Notebook on a minibinder for a DUF3168 domain-containing protein from Cohaesibacter

The surface covered here has three parts: a loop carrying an exposed tryptophan, a short stretch where a helix runs into a loop and leaves backbone groups open to hydrogen bonding, and a set of strands that offer greasy side chains beside charged ones. The target is a DUF3168 domain-containing protein from Cohaesibacter, and the sequence used may be one domain of it. Structures and outcomes alike are computed, not measured: each effect rests on how a structure prediction model rates the interface.

Target sequence: MTSLSSGALEQAILSSFKSDSALITLLGGVRLYDEPKRNAQFPYLTLTTSYSRDWSTGTETGEEHRIIITIWTAADDRSRQQDILARLRALLDAFEPDMTDHALINLLIERIELRPDRKNHLLQGIMQLRAVTERISN

On the target, the tryptophan is W55, and the acidic E60 lies a little further along the same loop region. The open backbone belongs to L92, D93 and F95, with the acidic side chains of D93 and E96 close by in sequence. The strands supply L104, I105, N106, L107 and L108, along with the basic R130 and the acidic E134.

The binder is a helical protein of 66 residues that meets this surface mainly with its first and fourth helices. Each trial below edits the working design, meaning the best one so far, and an edit is carried forward only if the result outperforms it in silico.

Starting binder: DRPVTPEELRYAMRIVELYRDELRGYAEKLERARTIDELIEVLREIERDHPEFRRWVRYVIRRLEQ

Predicted complex (target, then binder):
């Protein structure tokens, strides 16, 4: 099921990340994707909406979204994970999207976790977001 | 200063229901507000104590003042 605002929100977040030279330098390039990439060079970042649900009232149309940002690095690159996560926190704290038909009502970082994947010799930095959007009537 | 409508109170309460653990205690304060100025004061208290909710607080206040 496609939500009304998840695409707009994802693009607004990705646009903010792509325009930040400090983040792009930490990633070593514009390595931002919407799904894990086979053969992608580390580090890279994925951003997905894991679910969206209706958050409407009788007079307002809105949605709640859970968004997962994952930073993928080699297993031994913990300091780069920490640097990238800190930059993402700063960018999200300052984030003010200009979405045409939607307003960002709230955006919280709910948790940050470093998860080793020893089988695949990688480290995942996982940032879980909760967002609430409301439709703007024009 | 005018009375708060039930719809306006319900709208302000939306965030408290989504974040019940983080905002425990504010439901009662919001429900005790009888005027728009009183409701806005509770919302500004939320913004001061929990700045991570500032976008929601500001959005609600703008709507109440229109």
């Amino acid at each position: 099921m496609t939500s009304l605002s998840s695409g707009a929100l994802e693009q607004a977040i990705l646009s903010s990340f792509k325009s930040d030279s400090a983040l792009i330098t930490l990633l070593g390039g514009v390595r931002l994707y919407d799904e894990p990439k086979r053969n992608a060079q580390f580090p890279y970042l994925t951003l997905t909406t894991s679910y969206s649900r209706d958050w409407s009232t009788g007079t307002e149309t809105g949605e709640e979204h859970r968004i997962i940002i994952t930073i993928w690095t080699a297993a031994d690159d913990r300091s780069r994970q920490q640097d990238i996560l800190a930059r993402l926190r700063a960018l999200l704290d300052a984030f003010e999207p200009d979405m045409t038909d939607h307003a960002l009502i709230n955006l919280l970082i709910e948790r940050i976790e470093l998860r080793p994947d020893r089988k695949n010799h990688l480290l995942q930095g996982i940032m879980q977001l909760r967002a609430v959007t409301e439709r703007i009537s024009n | 200063d005018r009375p708060v409508t039930p719809e306006e109170l319900r709208y302000a309460m939306r965030i408290v229901e989504l974040y019940r653990d983080e905002l425990r205690g504010y439901a009662e304060k919001l429900e005790r507000a009888r005027t728009i100025d009183e409701l806005i004061e509770v919302l500004r208290e939320i913004e001061r104590d929990h700045p991570e909710f500032r976008r929601w607080v500001r959005y609600v206040i703008r709507r109440l003042e229109q």

Trial 1 makes the edit R10Q. The binder's R10 sits on helix 1 and has no steady contact with the target, so the edit swaps a charged side chain for a neutral polar one at the margin of the interface. The variant performs on a par with the working design in silico, and the starting binder stays in place. Q10 finds no steady contact either, which probably explains why so little changes.

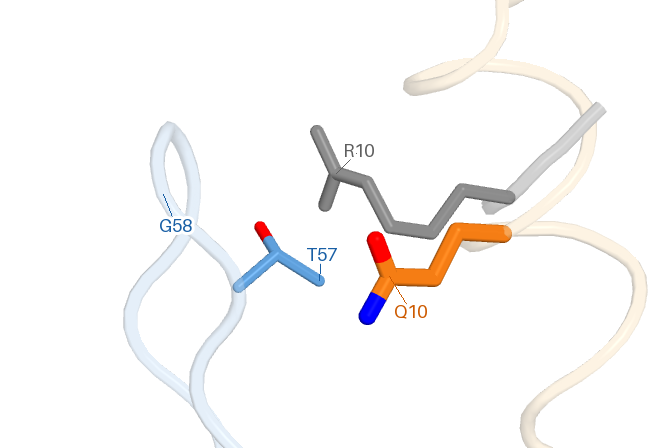
Close-up of R10Q near the target's T57 and G58, with the old side chain gray, the new one orange and the target's residues blue. The close-ups each come from a single predicted structure, whose polar contacts are dashed; a bond that most other predictions lack is treated as absent in the text.

Trial 2 makes the edit L18A, also on helix 1. The binder's L18 packs against the target's W55 and R130, and alanine keeps only a stub of that greasy side chain. In silico there is again little to separate the two, and L18 stays. A18 still touches W55 but loses R130. Elsewhere the binder's Y19 gains a hydrogen bond to R130, and the binder's R55 packs on L104 and I105 while giving up its bond to the backbone of D93. These shifts may offset the smaller side chain.

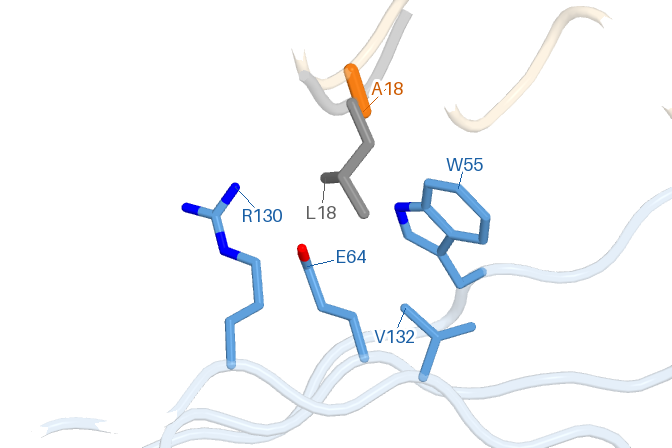
Close-up of L18A with the target's W55, E64, R130 and V132.

Trial 3 moves to helix 4 with the edit R55V. The side chain of the binder's R55 hydrogen-bonds to the target's backbone at L92, D93 and F95. Valine is smaller, uncharged and unable to form such bonds. The variant underperforms the working design in silico, so R55 is kept. The model gives no placement of V55 reliable enough to read contacts from, but the loss of polar, charged character is a likely reason.

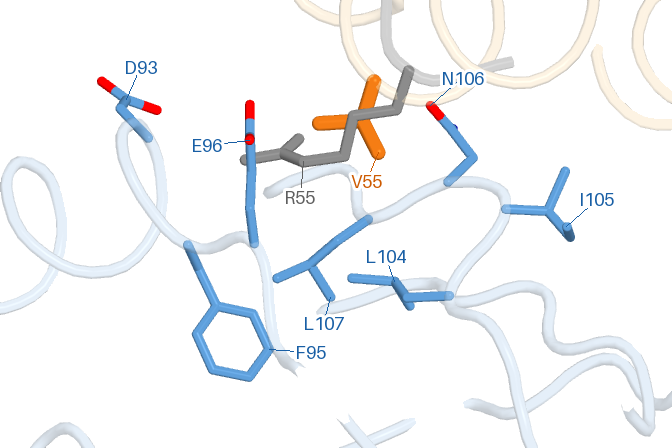
Close-up of R55V with the target's D93, F95, E96, L104, I105, N106 and L107.

Trial 4 combines two edits, L18F and W56Y. The binder's L18 packs on the target's W55 and R130. The binder's W56, on helix 4, pairs backbone to backbone with I105 and packs on I105 and N106. Both edits keep a sizeable, largely greasy side chain. Together they underperform in silico, and neither is carried forward. The predicted pose is too uncertain to show new contacts, and the trial cannot say which edit does the harm.

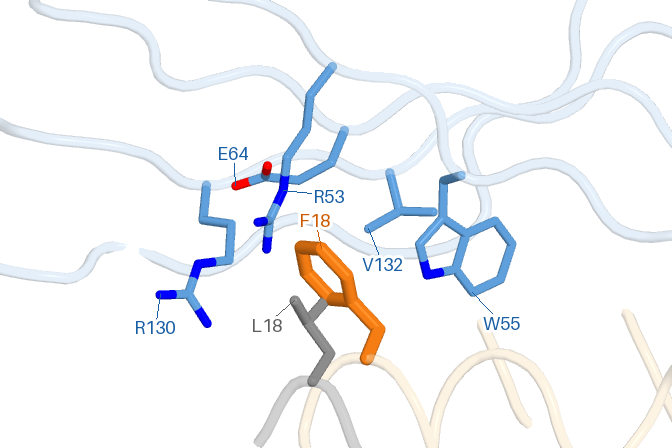
Close-up of L18F with the target's R53, W55, E64, R130 and V132.

Trial 5 makes the edit R63K, near the end of helix 4. The binder's R63 packs on the target's E60 and forms a salt bridge with it, and lysine carries the same positive charge. In silico the variant neither gains nor loses appreciably, so R63 remains. K63 keeps the salt bridge but not the packing, which suggests that the charge is what counts most here.

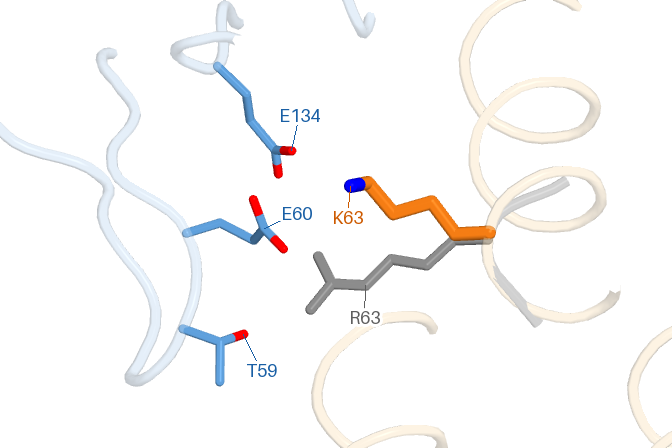
Close-up of R63K with the target's T59, E60 and E134.

Trial 6 returns to position 55 with the edit R55Y. The starting arginine bonds to the backbone of the target's L92, D93 and F95. Tyrosine is large and can still hydrogen-bond, but it has no positive charge. It underperforms the working design in silico, and R55 stays. No dependable pose emerges, so the new contacts are unknown. The missing charge, in a neighbourhood that includes D93 and E96, is a plausible cause.

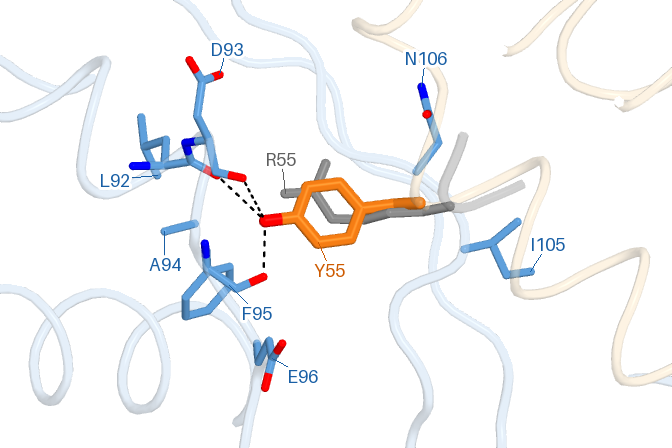
Close-up of R55Y with the target's L92, D93, A94, F95, E96, I105 and N106.

Trial 7 pairs R10Q with Y59D. The binder's R10 has no steady contact. Its Y59, on helix 4, packs on the target's I105 and E134 and hydrogen-bonds to E134. The pair underperforms in silico, and both edits are dropped. The contacts cannot be read with confidence. Since R10Q alone made little difference in trial 1, suspicion falls on Y59D, which would set a negative charge beside the negative E134, though this trial does not test it alone.

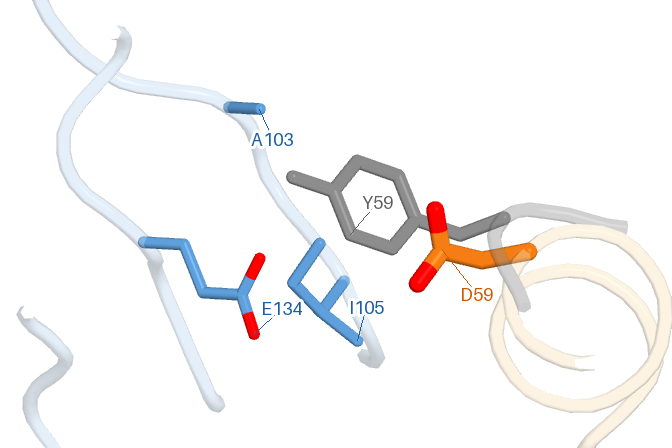
Close-up of Y59D with the target's A103, I105 and E134.

Trial 8 makes the edit R55E, which replaces the positive side chain that bonds to the backbone of the target's L92, D93 and F95 with a negative one. The variant underperforms by a wide margin in silico, and the arginine is retained. The model offers no trustworthy placement for E55. Repulsion from the acidic D93 and E96 is the likely reason.

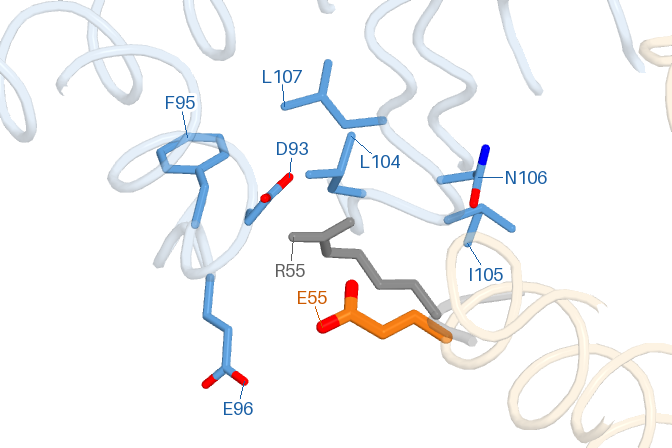
Close-up of R55E with the target's D93, F95, E96, L104, I105, N106 and L107.

Trial 9 joins R55F with R63G. The first edit puts a greasy ring where the binder's R55 bonds to the backbone of L92, D93 and F95. The second removes the whole side chain that packs on the target's E60 and forms a salt bridge with it. The double variant falls far short of the working design in silico, and neither edit is kept. Its pose is unreliable. Two positive charges are lost at once next to an acidic surface, which probably hurts, but the share of each edit is unknown.

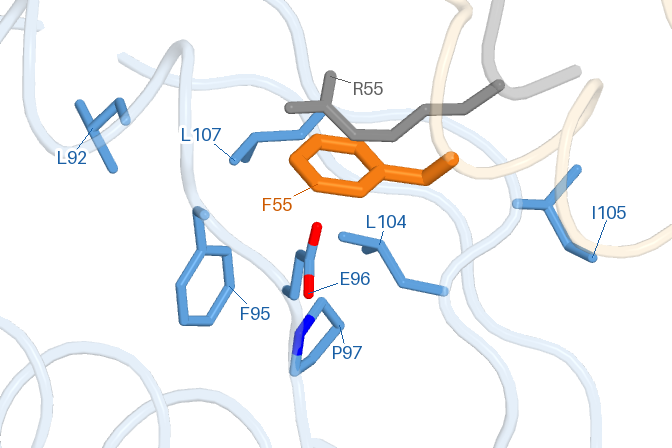
Close-up of R55F with the target's L92, F95, E96, P97, L104, I105 and L107.

Trial 10 makes the edit I15E on helix 1. The binder's I15 is greasy and makes no steady contact with the target, while glutamate is longer, polar and negative. The variant outperforms the starting binder by a wide margin in silico, and I15E is carried forward. E15 hydrogen-bonds to the target's W55 and N106 and forms a salt bridge with R130. Meanwhile R55 newly packs on L104, I105 and N106 but loses its bond to the backbone of D93, and W56 no longer packs on I105. An opposite charge facing R130 is the likeliest source of the gain.

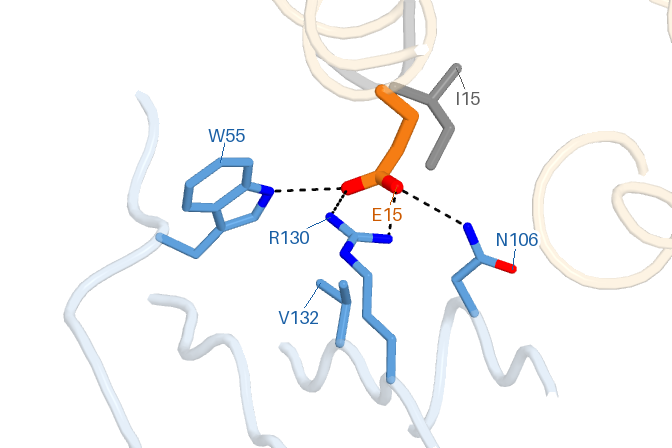
Close-up of I15E with the target's W55, N106, R130 and V132.

Trial 11 combines L18A and R55V in the design that now carries E15. The binder's L18 packs on the target's W55. Its R55 bonds to the backbone of L92 and F95 and packs on L104, I105 and N106. The pair underperforms in silico, and the working design is unchanged. A18 still touches W55, but V55 keeps only its packing on N106. The lost polar contacts at position 55 seem the better explanation, since L18A alone was neutral in the starting binder, though the two edits are not separated here.

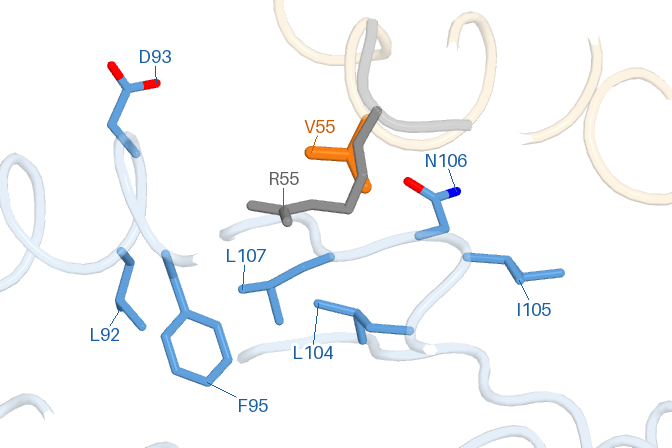
Close-up of R55V with the target's L92, D93, F95, L104, I105, N106 and L107.

Trial 12 pairs E7D with W56Y. The binder's E7, on helix 1, has no steady contact, and aspartate keeps its charge on a shorter side chain. Its W56 pairs backbone to backbone with the target's I105 and packs on N106. Together the edits outperform the working design in silico, and both are carried forward. D7 still touches nothing steadily, and Y56 keeps the contacts of W56. Elsewhere R55 regains its bond to the backbone of D93 and packs on L107, but no longer on I105 or N106. The contacts do not clearly explain the gain or assign it to either edit.

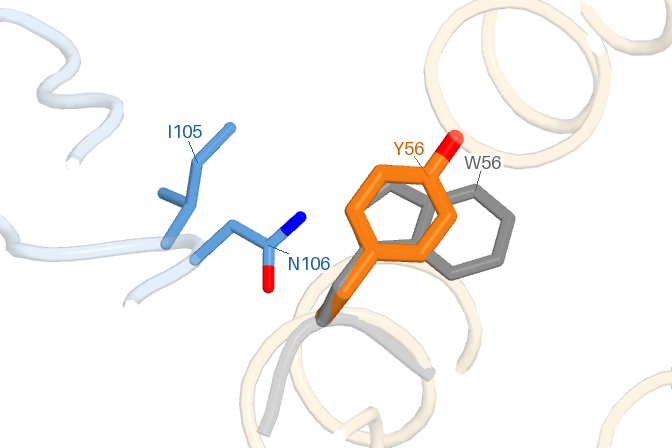
Close-up of W56Y with the target's I105 and N106.

Trial 13 makes the edit Y19E, in the loop after helix 1. The binder's Y19 packs on the target's L108 and R130 and hydrogen-bonds to R130. Glutamate trades the aromatic ring for a negative charge that could, in principle, suit R130. In silico it is the working design that outperforms the variant, and Y19 stays. E19 makes no steady contact at all, so the loss of the ring's packing probably outweighs any appeal of the charge.

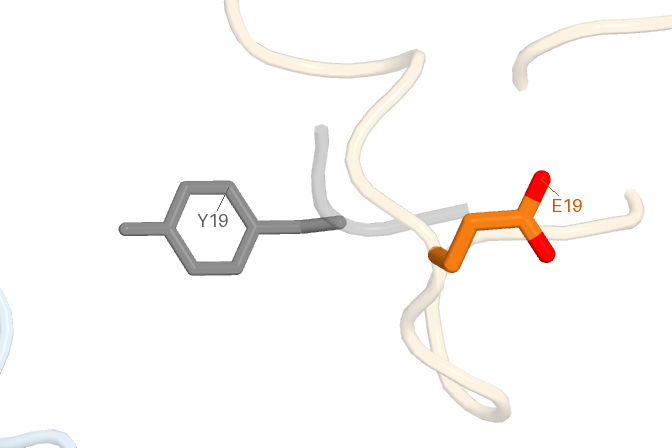
Close-up of Y19E, with the old binder laid onto the new pose and no target residue close enough to be drawn.

Trial 14 combines E15I with L18V. The first restores the starting isoleucine in place of the glutamate that bonds to the target's W55 and N106 and pairs with R130. The second trims the leucine that packs on W55. The variant underperforms by a wide margin in silico, and both edits are rejected. Its contacts cannot be read reliably. Losing the negative charge opposite R130 is a likely contributor, but the effect of L18V is not isolated.

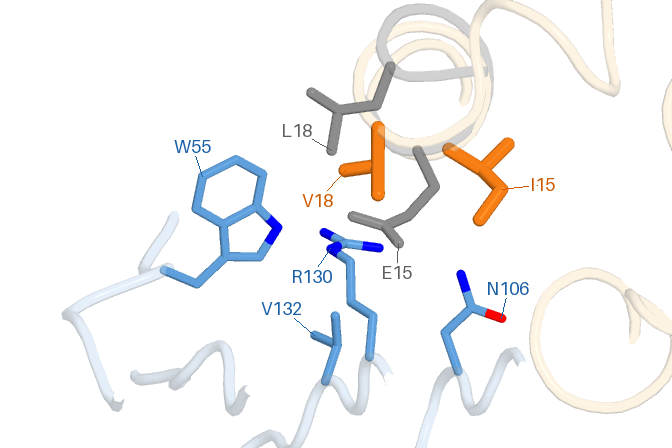
Close-up of L18V and E15I, with the variant laid onto the earlier design's pose, and the target's W55, N106, R130 and V132.

Trial 15 tries R55Y again, now in the design with D7, E15 and Y56. The binder's R55 bonds to the backbone of the target's L92, D93 and F95 and packs on L104 and L107. The edit underperforms in silico, and the arginine stays. This time the contacts are readable: Y55 bonds only to the backbone of F95, while packing on L104, I105 and L107. Elsewhere R14 gains a bond to the backbone of S56 and R58 a salt bridge with E96, but R14 loses its salt bridge with E134 and R54 its own with D93. Packing by an uncharged ring apparently does not make up for the lost polar contacts.

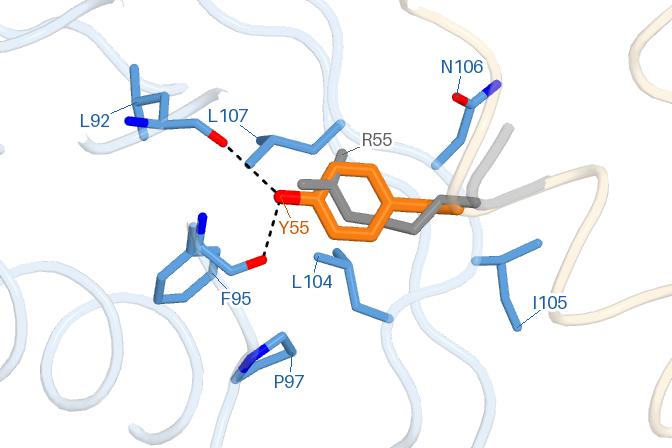
Close-up of R55Y with the target's L92, F95, P97, L104, I105, N106 and L107.

Trial 16 joins E15I with E52I. The binder's E15 bonds to the target's W55 and N106 and pairs with R130, while E52, in the loop before helix 4, packs on L108. Both edits replace a negative side chain with a greasy one. The result is far weaker than the working design in silico, and neither edit is adopted. No reliable pose is available. The loss of E15's charge is a reasonable suspect, but the part played by E52I stays open.

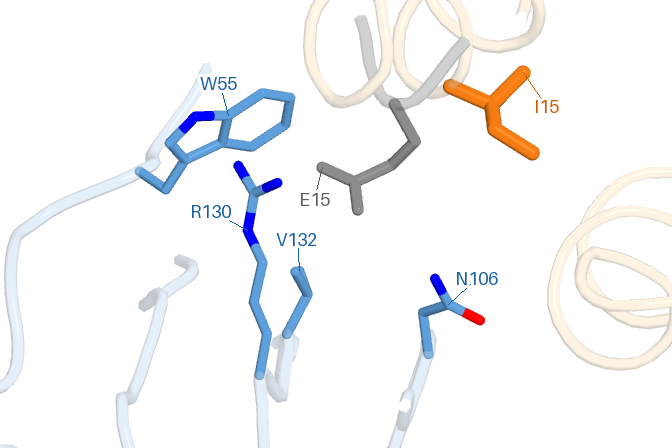
Close-up of E15I with the target's W55, N106, R130 and V132.

Trial 17 makes the edit Y59H on helix 4. The binder's Y59 packs on the target's A103, I105 and E134 and hydrogen-bonds to E134. Histidine is a smaller aromatic residue that can carry a positive charge. The variant outperforms the working design in silico, and Y59H is carried forward. H59 keeps the hydrogen bond to E134 and the packing on I105 and E134, but gives up A103. R14 gains a bond to the backbone of S56 and loses its salt bridge with E134, and R54 adds a salt bridge with E96. A ring that is polar and possibly positive may suit the acidic E134 better.

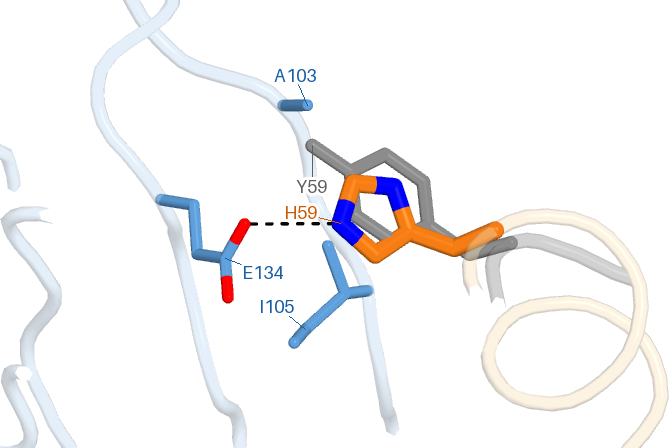
Close-up of Y59H with the target's A103, I105 and E134.

Trial 18 combines R14M with E15Q, neighbours on helix 1. The side chain of the binder's R14 bonds to the backbone of the target's W55 and S56, and it packs on W55 and T57. E15 bonds to W55 and N106 and pairs with R130. Both edits remove a charge while keeping a side chain of similar length. The variant underperforms by a wide margin in silico, and the working design stands. M14 still packs on W55 and T57 and bonds to W55 through its own backbone, but Q15 only packs on I105. D7 now touches T59 and Y11 packs on E60, while Y19 loses its bond to R130, R54 its salt bridge with E96 and R55 its packing on L107. The lost charges are the likely cause, in unknown proportion.

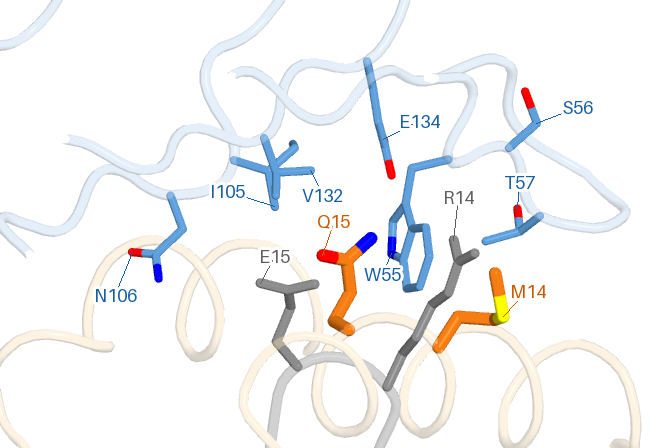
Close-up of R14M and E15Q with the target's W55, S56, T57, I105, N106, V132 and E134.

Trial 19 pairs E15Q with Y19F. E15 has the same bonds to the target's W55 and N106 and the same salt bridge with R130. Y19 packs on L108 and R130 and hydrogen-bonds to R130, and phenylalanine keeps the ring without the hydroxyl. The pair underperforms by a wide margin in silico, and neither edit is taken up. Q15 merely packs on V132, and F19 packs as before but without the hydrogen bond. Y11 now packs on E60 and L18 on E64, while R14 loses its bond to the backbone of W55, R54 its salt bridge with E96 and R55 its packing on L107. Both edits strip polar contacts from R130, a likely reason that leaves their shares unsettled.

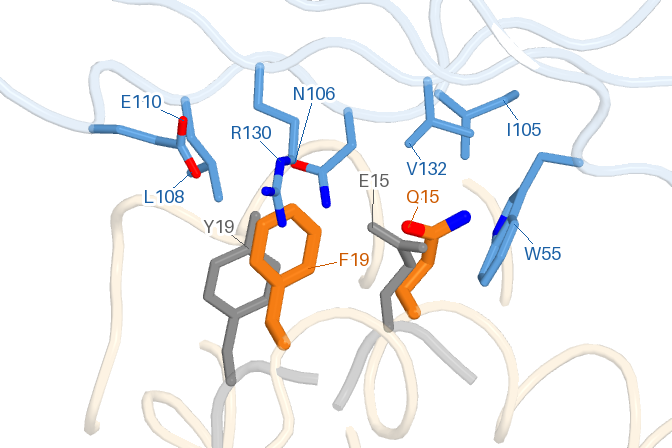
Close-up of Y19F and E15Q with the target's W55, I105, N106, L108, E110, R130 and V132.

The best design is therefore the one from trial 17, which carries E7D, I15E, W56Y and Y59H and outperforms the starting binder by a wide margin in silico.

Final binder: DRPVTPDELRYAMREVELYRDELRGYAEKLERARTIDELIEVLREIERDHPEFRRYVRHVIRRLEQ

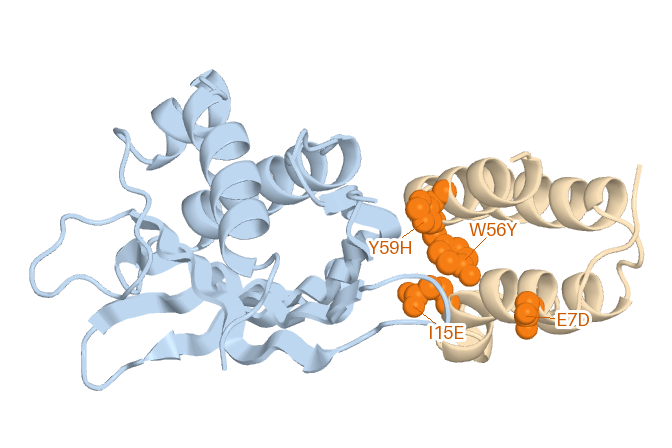
The whole final complex, with the target pale blue, the binder pale orange, and the side chains that differ from the start shown as orange spheres.

What this target wants from a binder, as far as the predictions go, is charge placed to match its own, with aromatic and greasy contacts around it. Position 15 favors glutamate, which faces R130 and also reaches W55 and N106. Isoleucine does far worse there, on the evidence of the single edit that introduced the glutamate. Glutamine appears only in pairs that do badly, so the case against it is strong but not isolated.

Position 55 favors arginine, which bonds to the backbone of L92, D93 and F95 beside acidic D93 and E96. Valine and tyrosine each underperform alone, and glutamate does so by far more. Phenylalanine was tried only alongside the loss of R63. At position 63 a positive side chain near E60 seems enough, since lysine matches arginine.

Position 59 sits against E134 and favors a polar aromatic residue, with histidine predicted to improve on tyrosine. Aspartate is best avoided there, though it was tested only in a pair. Position 19 favors tyrosine, whose ring packs on L108 and R130. Glutamate underperforms, and phenylalanine remains unresolved. Position 18 needs only a modest greasy contact with W55, as alanine held level in the starting binder. Position 56 accepts tyrosine, but its benefit cannot be separated from that of E7D.

The predictions therefore favor keeping positive side chains toward E60, D93 and E96, and a negative one toward R130. They advise against negative charge near the acidic patches, and against giving up the charged contacts at positions 15 and 55 for greasy ones. Whether any of these designs binds in reality is unknown.